The starting design was a 75-residue helical minibinder that lay across a loop-rich surface of a bacterial phosphoglyceromutase, holding on mainly through its first helix and its C-terminal end. All structures and binding changes described here came from a model's assessment of each interface, not from measurement.

Target sequence: MKQLLMAAVLTLTGNILHAAEHVVLITIDGVRWQEAFRGLDRELALDDEYSERQQELLDLFWHDDANQRASLVMPFIHHTVMHQGVVVGNRDLGSCARLTNDYNFSYPGYNEILSGVINDDINSNAKRPNPEKTFLELLSANEQFGGRMAAFGSWDVFPYIYNTERSGIPVNVGPLAAPLTDFEHTLNLLHRDISAHWPTVRHDAFTHHYALSWLRERRPRVVHIAYGEPDDFAHDGRYDEYVLATRRVDRFVEEVWSTLQDIDGYRDNTVMFVTVDHGRGETPRDSWMHHASERAVQQYMQSLAQRFPQGIEGSDAIWMAALGPGVPASGQITTEECLTADRIAATLMTLLGEDPAKYNAVMGRVMREFLP

Starting binder sequence: MKRKLEEYSDEELMRIFDDFLLKNGIDFSSLEVNEDLVEAFAEFVDEEKGIDYENAREEFLDLYYDDGVLYNAYK

Computed backbone of the complex, before any changes:
């Protein structure tokens, strides 16, 4: 009698403990696997064309051992996720993650990640409503998830990537429309007074702190946080600022994780998945600023095609890092085939205890490497 | 009657703008958007693409910044 009751309770609690209640997806725009897994590139760091803060970069980020050097740039990835979760994309170890879309720039990359569907008509970064449904929108049709989604981005195209008119997903890329706290009111005031150097974007600090406040105050089930500053600095040819921004985003990722662990209901109930929407070039050296497929350069970017007629090698090279309930503590992994970004959405839905095929049968298949 | 910028797809507009930059030796990464650039673009598309000068001059900033077709092209 007593032993049968204990067995029944353990069976029920075991089933509950295998599915995550929450997902936080973090995308970082255009951070190369080279900085993530090799760390500081000494040649770029000491090149007067790309770096003004050379001695500071060496003092902060240089080490003769590549693994230690990489951990100086992204200490949270290397010290926490490497030990508690799954990491893929270090091509020096034969670990491969890549894009499947044939463009290798931002909007197609975000659509591939978020929808799990490749659509060749998504071929522009323009503010055009996405014809594909993100996995957040797919889940929102289920009452267990509806009204409990949010996205935070540093790029003002995200409301179109989420097709907010169709989806109703709250997407924050500017001042918050309905602030709840004095802190959120202060963020709105500062956001209106502080402009980023570049049009169409804002500083990641606003994206980060709006997202953290939303997590604390509104307790969503699924959040996407899209940091953009590393890509912005890379396009400016500022390698020093690109690396510093990458280190800052690693700190932001750590703060998101720490916040999740400090909140009852999120602790031990949340998967955090970190990836990039594309890579960047490596060879020749000046290609580090750029990313585009051969198709993109040949069809739309003739000025870039003069230097890079076959596209920018490395543009499709991404990486992935995840931890939380159901994600095994496998560390850095290798696979026979590259893992692909179109498989992320289905994997996250599965980690939430949902069957992706019941929502969209044509999504990229689940990555079992991220499942128990 | 010459065509309007609105008649072109995003892909076509990105190609047209890239052709303009290439013909004029303009590097996108150092591009300054000012009245002279807008007028030069409008002249280019009128002469080379059969696109109405006044339409192109009036619509350029919308396509460049507000829609982001041209500004975001390489992002």
């Amino acid at each position: 009698m007593k032993q049968l009751l204990m067995a029944a309770v353990l069976t029920l609690t075991g089933n509950i403990l295998h599915a995550a209640e929450h997902v936080v997806l973090i995308t970082i725009d255009g951070v190369r696997w080279q900085e993530a897994f090799r760390g500081l590139d000494r040649e770029l760091a000491l090149d007067d064309e790309y770096s003004e803060r050379q001695q500071e970069l060496l003092d902060l980020f240089w080490h003769d051992d590549a693994n230690q050097r990489a951990s100086l740039v992204m200490p949270f990835i290397h010290h926490t996720v490497m030990h508690q979760g799954v990491v893929v994309g270090n091509r020096d170890l034969g670990s491969c993650a890549r894009l499947t879309n044939d463009y290798n720039f931002s909007y197609p990359g975000y659509n591939e990640i978020l929808s799990g569907v490749i659509n060749d008509d998504i071929n522009s970064n323009a503010k055009r409503p996405n014809p594909e449904k993100t996995f957040l929108e797919l889940l929102s049709a289920n009452e267990q998830f509806g009204g409990r989604m949010a996205a935070f981005g540093s790029w003002d195209v995200f409301p179109y990537i989420y097709n907010t008119e169709r989806s109703g997903i709250p997407v924050n890329v500017g001042p918050l429309a309905a602030p709840l706290t004095d802190f959120e009111h202060t963020l709105n005031l500062l956001h209106r007074d502080i402009s980023a150097h570049w049009p169409t974007v804002r500083h990641d600090a606003f994206t980060h702190h709006y997202a953290l406040s939303w997590l604390r105050e509104r307790r969503p089930r699924v959040v996407h946080i899209a940091y953009g500053e590393p890509d912005d600095f890379a396009h400016d040819g500022r390698y020093d600022e690109y690396v510093l921004a990458t280190r800052r985003v690693d700190r932001f990722v750590e703060e998101v994780w720490s916040t999740l662990q400090d909140i009852d209901g999120y602790r031990d109930n949340t998967v955090m998945f970190v990836t990039v929407d594309h890579g960047r070039g490596e060879t020749p050296r000046d290609s580090w600023m750029h990313h585009a497929s051969e198709r993109a350069v040949q069809q739309y970017m003739q000025s870039l095609a003069q230097r890079f007629p076959q596209g920018i090698e490395g543009s499709d090279a991404i990486w992935m890092a995840a931890l939380g309930p159901g994600v095994p503590a496998s560390g850095q992994i290798t696979t026979e085939e590259c893992l692909t970004a179109d498989r992320i959405a289905a994997t996250l839905m599965t980690l939430l205890g949902e069957d992706p095929a019941k929502y969209n049968a044509v999504m990229g298949r689940v990555m079992r490497e991220f499942l128990p | 009657m010459k065509r309007k910028l609105e008649e072109y797809s995003d892909e076509e507009l990105m190609r047209i703008f890239d052709d303009f930059l290439l013909k004029n030796g303009i590097d996108f990464s150092s591009l300054e958007v000012n009245e002279d650039l807008v007028e030069a673009f409008a002249e280019f598309v009128d002469e080379e693409k059969g696109i109405d000068y006044e339409n192109a001059r009036e619509e350029f900033l919308d396509l460049y910044y507000d829609d982001g077709v041209l500004y975001n092209a390489y992002k």

On binder helix 1, Asp10 and Glu11 met the target loop spanning Asn123 to Arg128, while Asp18 and Leu22 rested on the target segment from Met301 to Ser303. Binder Tyr65 and Tyr71 lay against target Pro199, and the binder's terminal Lys75 formed salt bridges with target Asp231 and Asp232.

The first variant carried Asn72Leu, in helix 4. The asparagine had packed against target Asn125 and Trp155, hydrogen bonding to the former through its backbone and also to the latter. The predicted effect was negative, and the starting sequence remained the working design. The model could not place the variant reliably. Leucine is close to asparagine in size but has no polar side-chain atoms, so losing the bond to Trp155 was a plausible cause.

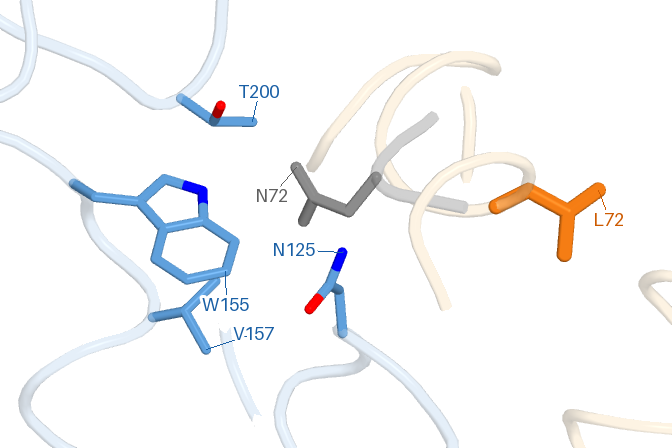
Asn72Leu laid onto the earlier pose near target Asn125, Trp155, Val157 and Thr200, with the old side chain gray, the new one orange and target residues blue. Here and below, any dashes link polar atoms that lie close in one sampled model; some don't hold up in repeat predictions, and the text doesn't count them.

Leu61Phe changed a helix 3 residue that had no persistent contact with the target. It came out behind in the prediction and was dropped. No dependable pose emerged, and the contacts offered no explanation, although a larger ring might have disturbed the binder's own packing.

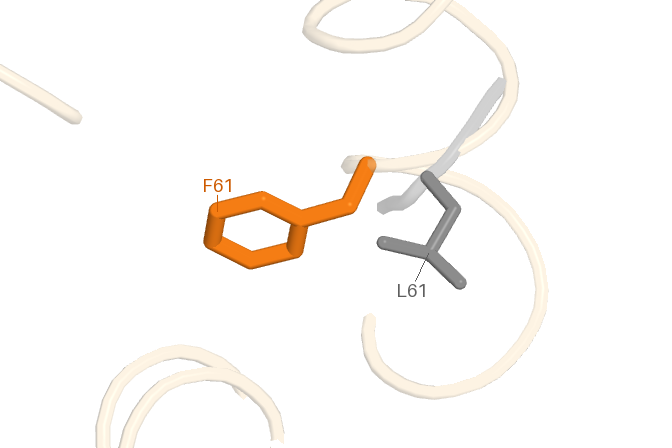
Leu61Phe laid onto the earlier pose, with no target residue near enough to be drawn.

Asn72Asp was combined with Ala73Pro, replacing the partner of target Trp155 and an alanine that only grazed target Asn125 and Met301. The pair was computed to be unfavorable and was not kept. Its placement was uncertain. Aspartate cannot donate hydrogen bonds as an amide does, and proline tends to disrupt a helix, so either could have been responsible.

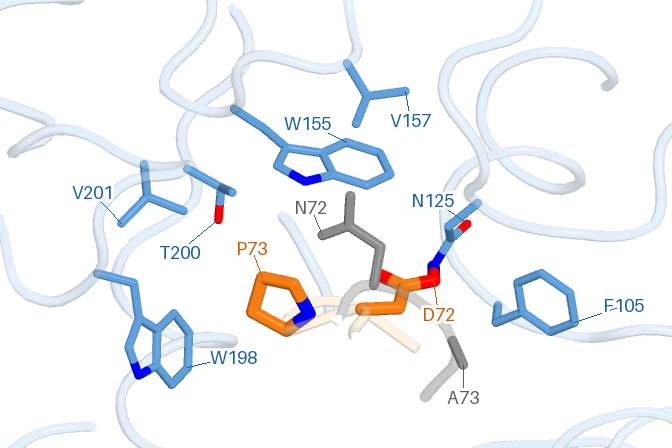
Asn72Asp and Ala73Pro among target residues including Asn125, Trp155, Trp198 and Thr200.

Asp10Asn, Asp18Glu and Leu22Asp altered helix 1 together. Asp10 had bonded to target Ser124 and formed a salt bridge with Arg128. Asp18 had hydrogen bonded to target Gln302 and Ser303, and Leu22 had leaned on Ser303. By the model, this variant was less likely to bind, and it was discarded. It lacked a trustworthy pose, and the effects of removing a charge, lengthening an acid and charging a nonpolar contact could not be separated.

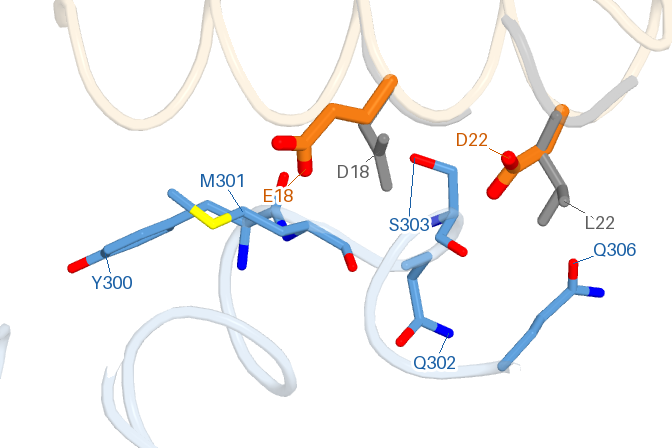
Asp18Glu and Leu22Asp laid onto the earlier pose beside target Tyr300 to Ser303 and Gln306.

Another variant paired Asp10Glu, at the contact with target Ser124 and Arg128, with Tyr74Trp, where the tyrosine had rested on target Met301. It was predicted to bind much more tightly and became the working design. Glu10 lay against target Ala126 and Lys127 and hydrogen bonded to the Lys127 backbone, while binder Glu11 took over the Arg128 salt bridge. Trp74 stayed on Met301 and added a backbone hydrogen bond to target His235. Glutamate's extra reach may have let helix 1 sit better on the loop, but neither mutation was tested alone.

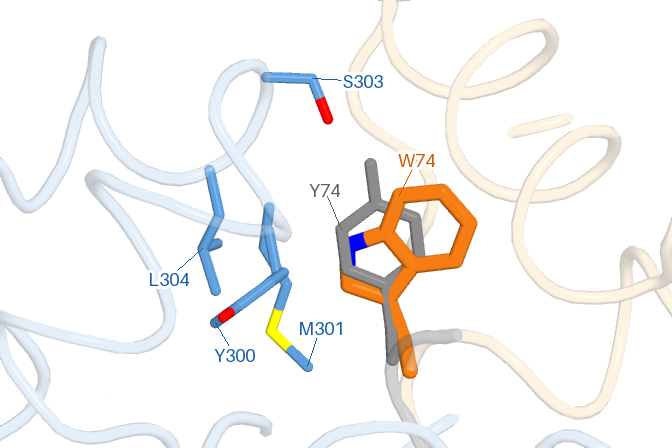
Tyr74Trp beside target Tyr300, Met301, Ser303 and Leu304.

Leu22Val shortened a side chain that by then touched target Gln302, Ser303 and Gln306, and Trp74Tyr restored the original ring against Met301. The predicted effect was positive, and both were carried forward. Val22 still touched Gln302 and Ser303, Tyr74 gained a hydrogen bond to Ser303, and binder Leu21 settled against that serine too. The smaller side chains may have allowed a closer fit. Tryptophan was evidently not needed to sustain the earlier gain.

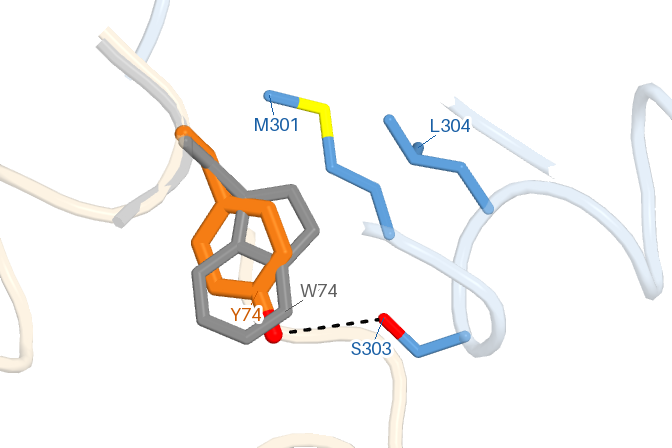
Trp74Tyr beside target Met301, Ser303 and Leu304.

Met14Ile, Tyr64Trp and Leu70Phe were introduced together. Met14 had lain on target Ala126, whereas the other two residues, in helices 3 and 4, had no lasting target contact. The variant came out ahead in the prediction, and all three joined the working design. Ile14 stayed on Ala126, Trp64 only brushed target Pro199, and Phe70 remained out of contact. So little changed at the interface that better packing within the binder was a possible, unproven explanation.

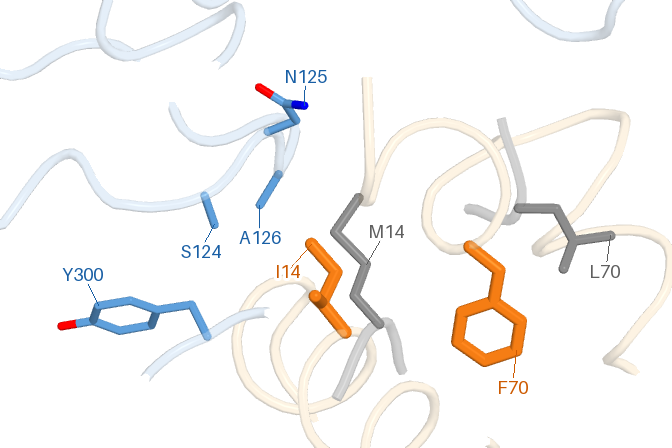
Met14Ile and Leu70Phe, with target Ser124, Asn125, Ala126 and Tyr300.

Glu10Ile and Leu21Phe replaced the glutamate bonded to the target Lys127 backbone and the leucine on target Ser303. The combination was computed to be strongly unfavorable and was set aside. The model found no convincing arrangement for the complex. Isoleucine could not supply the glutamate's hydrogen bond, and phenylalanine may also have crowded the serine.

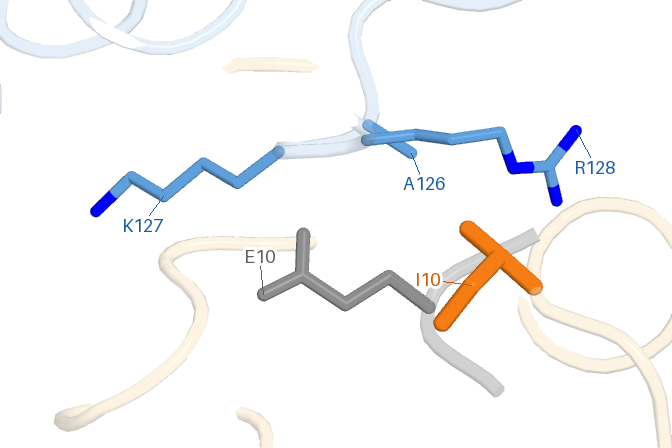
Glu10Ile beside target Ala126, Lys127 and Arg128.

Phe28Leu acted in the loop after helix 1, where the phenylalanine had made no consistent target contact. By the model, this variant was more likely to bind, and it became the working design. Leu28 packed against target Leu304, and neighboring binder Ser29 gained a hydrogen bond to target His290. The smaller, more flexible side chain probably let the loop nestle against the target.

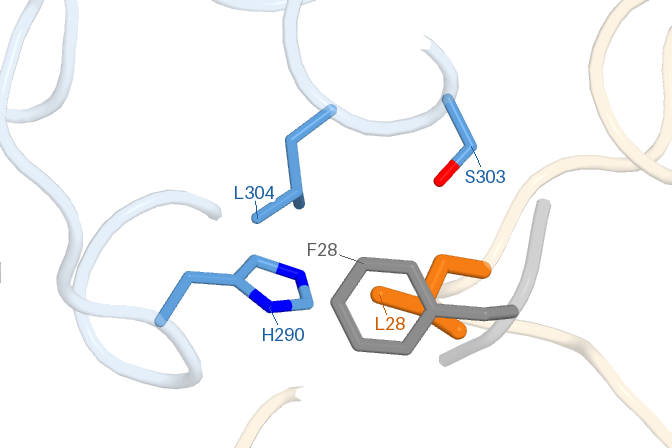
Phe28Leu near target His290, Ser303 and Leu304.

Glu10Tyr was paired with Ser29Tyr. Glu10 had held the target Lys127 backbone, while Ser29 had touched target Met289 and bonded to His290. The variant fell far behind in the prediction and was not retained. Tyr10 touched only Ala126, and Tyr29 lay against target His235 and His290. Both hydrogen bonds disappeared, as did the contacts of binder Ile14, Leu21 and Leu28, suggesting that the bulky rings had shifted the binder.

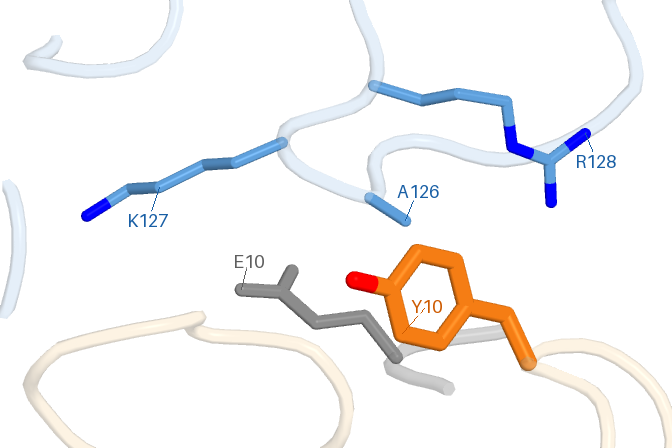
Glu10Tyr beside target Ala126, Lys127 and Arg128.

Glu11Met replaced the binder's salt-bridge partner for target Arg128. This variant was predicted to bind much more weakly, so Glu11 stayed. Met11 lay against target Asn123 and Tyr300. Binder Glu10 turned to Arg128 and Ser124, abandoning Lys127, and Ile14 left Ala126. The adjacent glutamates thus seemed to have separate jobs, which one acid could not cover alone.

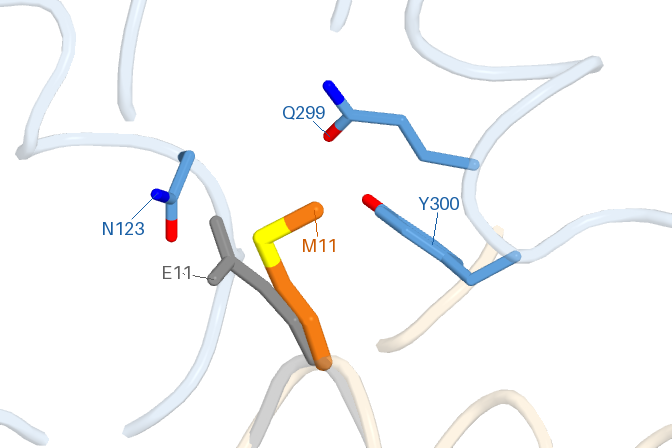
Glu11Met, with the old binder laid onto the new pose, near target Asn123, Gln299 and Tyr300.

Glu10Tyr, again at the target Lys127 contact, was also combined with Tyr71Ser. Tyr71 had packed against target Trp198 and Pro199 and hydrogen bonded to Asp232. The predicted effect was strongly negative, leaving the working design unchanged. Tyr10 again touched only Ala126, and Ser71 kept only Pro199. Serine was presumably too short to do the tyrosine's work, but its share of the loss was unclear, since Glu10Tyr had already appeared in an unfavorable variant.

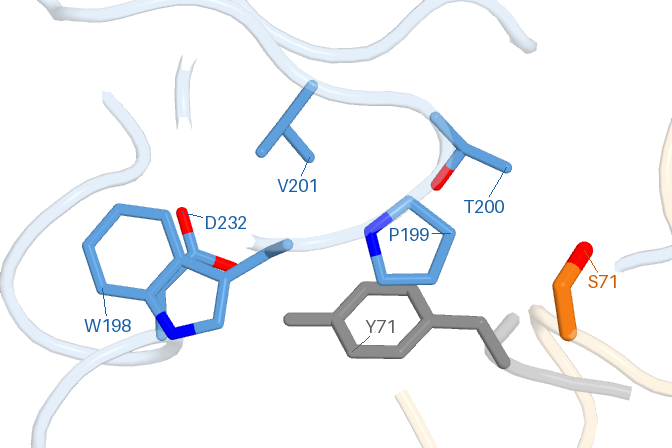
Tyr71Ser near target Trp198, Pro199, Thr200, Val201 and Asp232.

Asp18Ala and Tyr65Phe each removed a polar group. Asp18 had hydrogen bonded to the target backbone at Gln302 and Ser303 and to the serine side chain, while Tyr65 had rested on target Pro199. The pair was computed to be highly unfavorable and was rejected. Phe65 preserved its contact, but Ala18 made no hydrogen bonds, and binder Glu10 and Ile14 lost their hold on target Lys127 and Ala126. Removing the carboxylate was the likelier cause, though it was not tested alone.

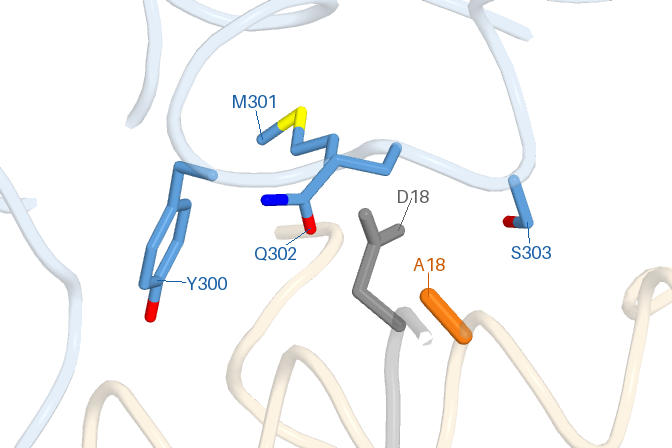
Asp18Ala beside target Tyr300, Met301, Gln302 and Ser303.

The best design overall was the one completed by Phe28Leu, which also carried Asp10Glu, Met14Ile, Leu22Val, Tyr64Trp and Leu70Phe. Its interface was modelled with confidence, and it came out far ahead of the start in the prediction.

Final binder sequence: MKRKLEEYSEEELIRIFDDFLVKNGIDLSSLEVNEDLVEAFAEFVDEEKGIDYENAREEFLDLWYDDGVFYNAYK

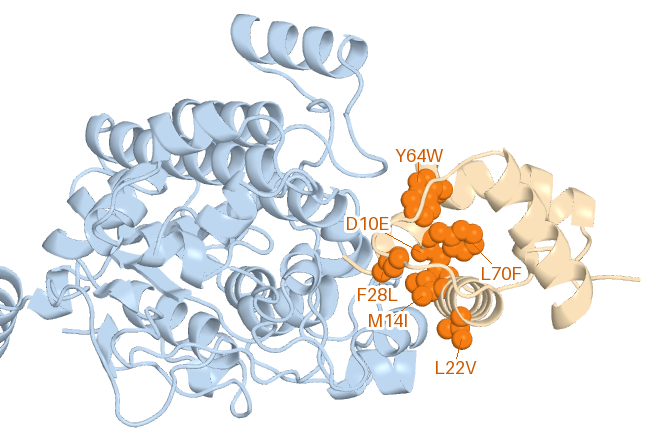
The final complex, with the target pale blue, the binder pale orange and side chains that differ from the start shown as orange spheres.

For this target, the predictions favored acidic anchors along binder helix 1: Glu10 for the target Lys127 backbone, Glu11 for Arg128, and Asp18 for Gln302 and Ser303. Modest nonpolar side chains at binder positions 14, 21, 22 and 28 suited target Ala126 and the Gln302 to Leu304 stretch, with a small polar Ser29 facing His290. Near the binder's C terminus, the favored design kept Tyr71 on target Trp198 and Pro199, Asn72 bonded to Trp155, Tyr74 on Met301 and Ser303, and Lys75 paired with Asp231 and Asp232, although that lysine was never varied.

The clearest things to avoid, by the model, were losing the acid at binder position 11, replacing Asn72 with leucine, and placing phenylalanine at 28 or 61. Evidence from combined mutations also argued against bulky uncharged residues at 10, large rings at 21 or 29, proline at 73, and trimming away the hydrogen-bonding groups at 18 or 71.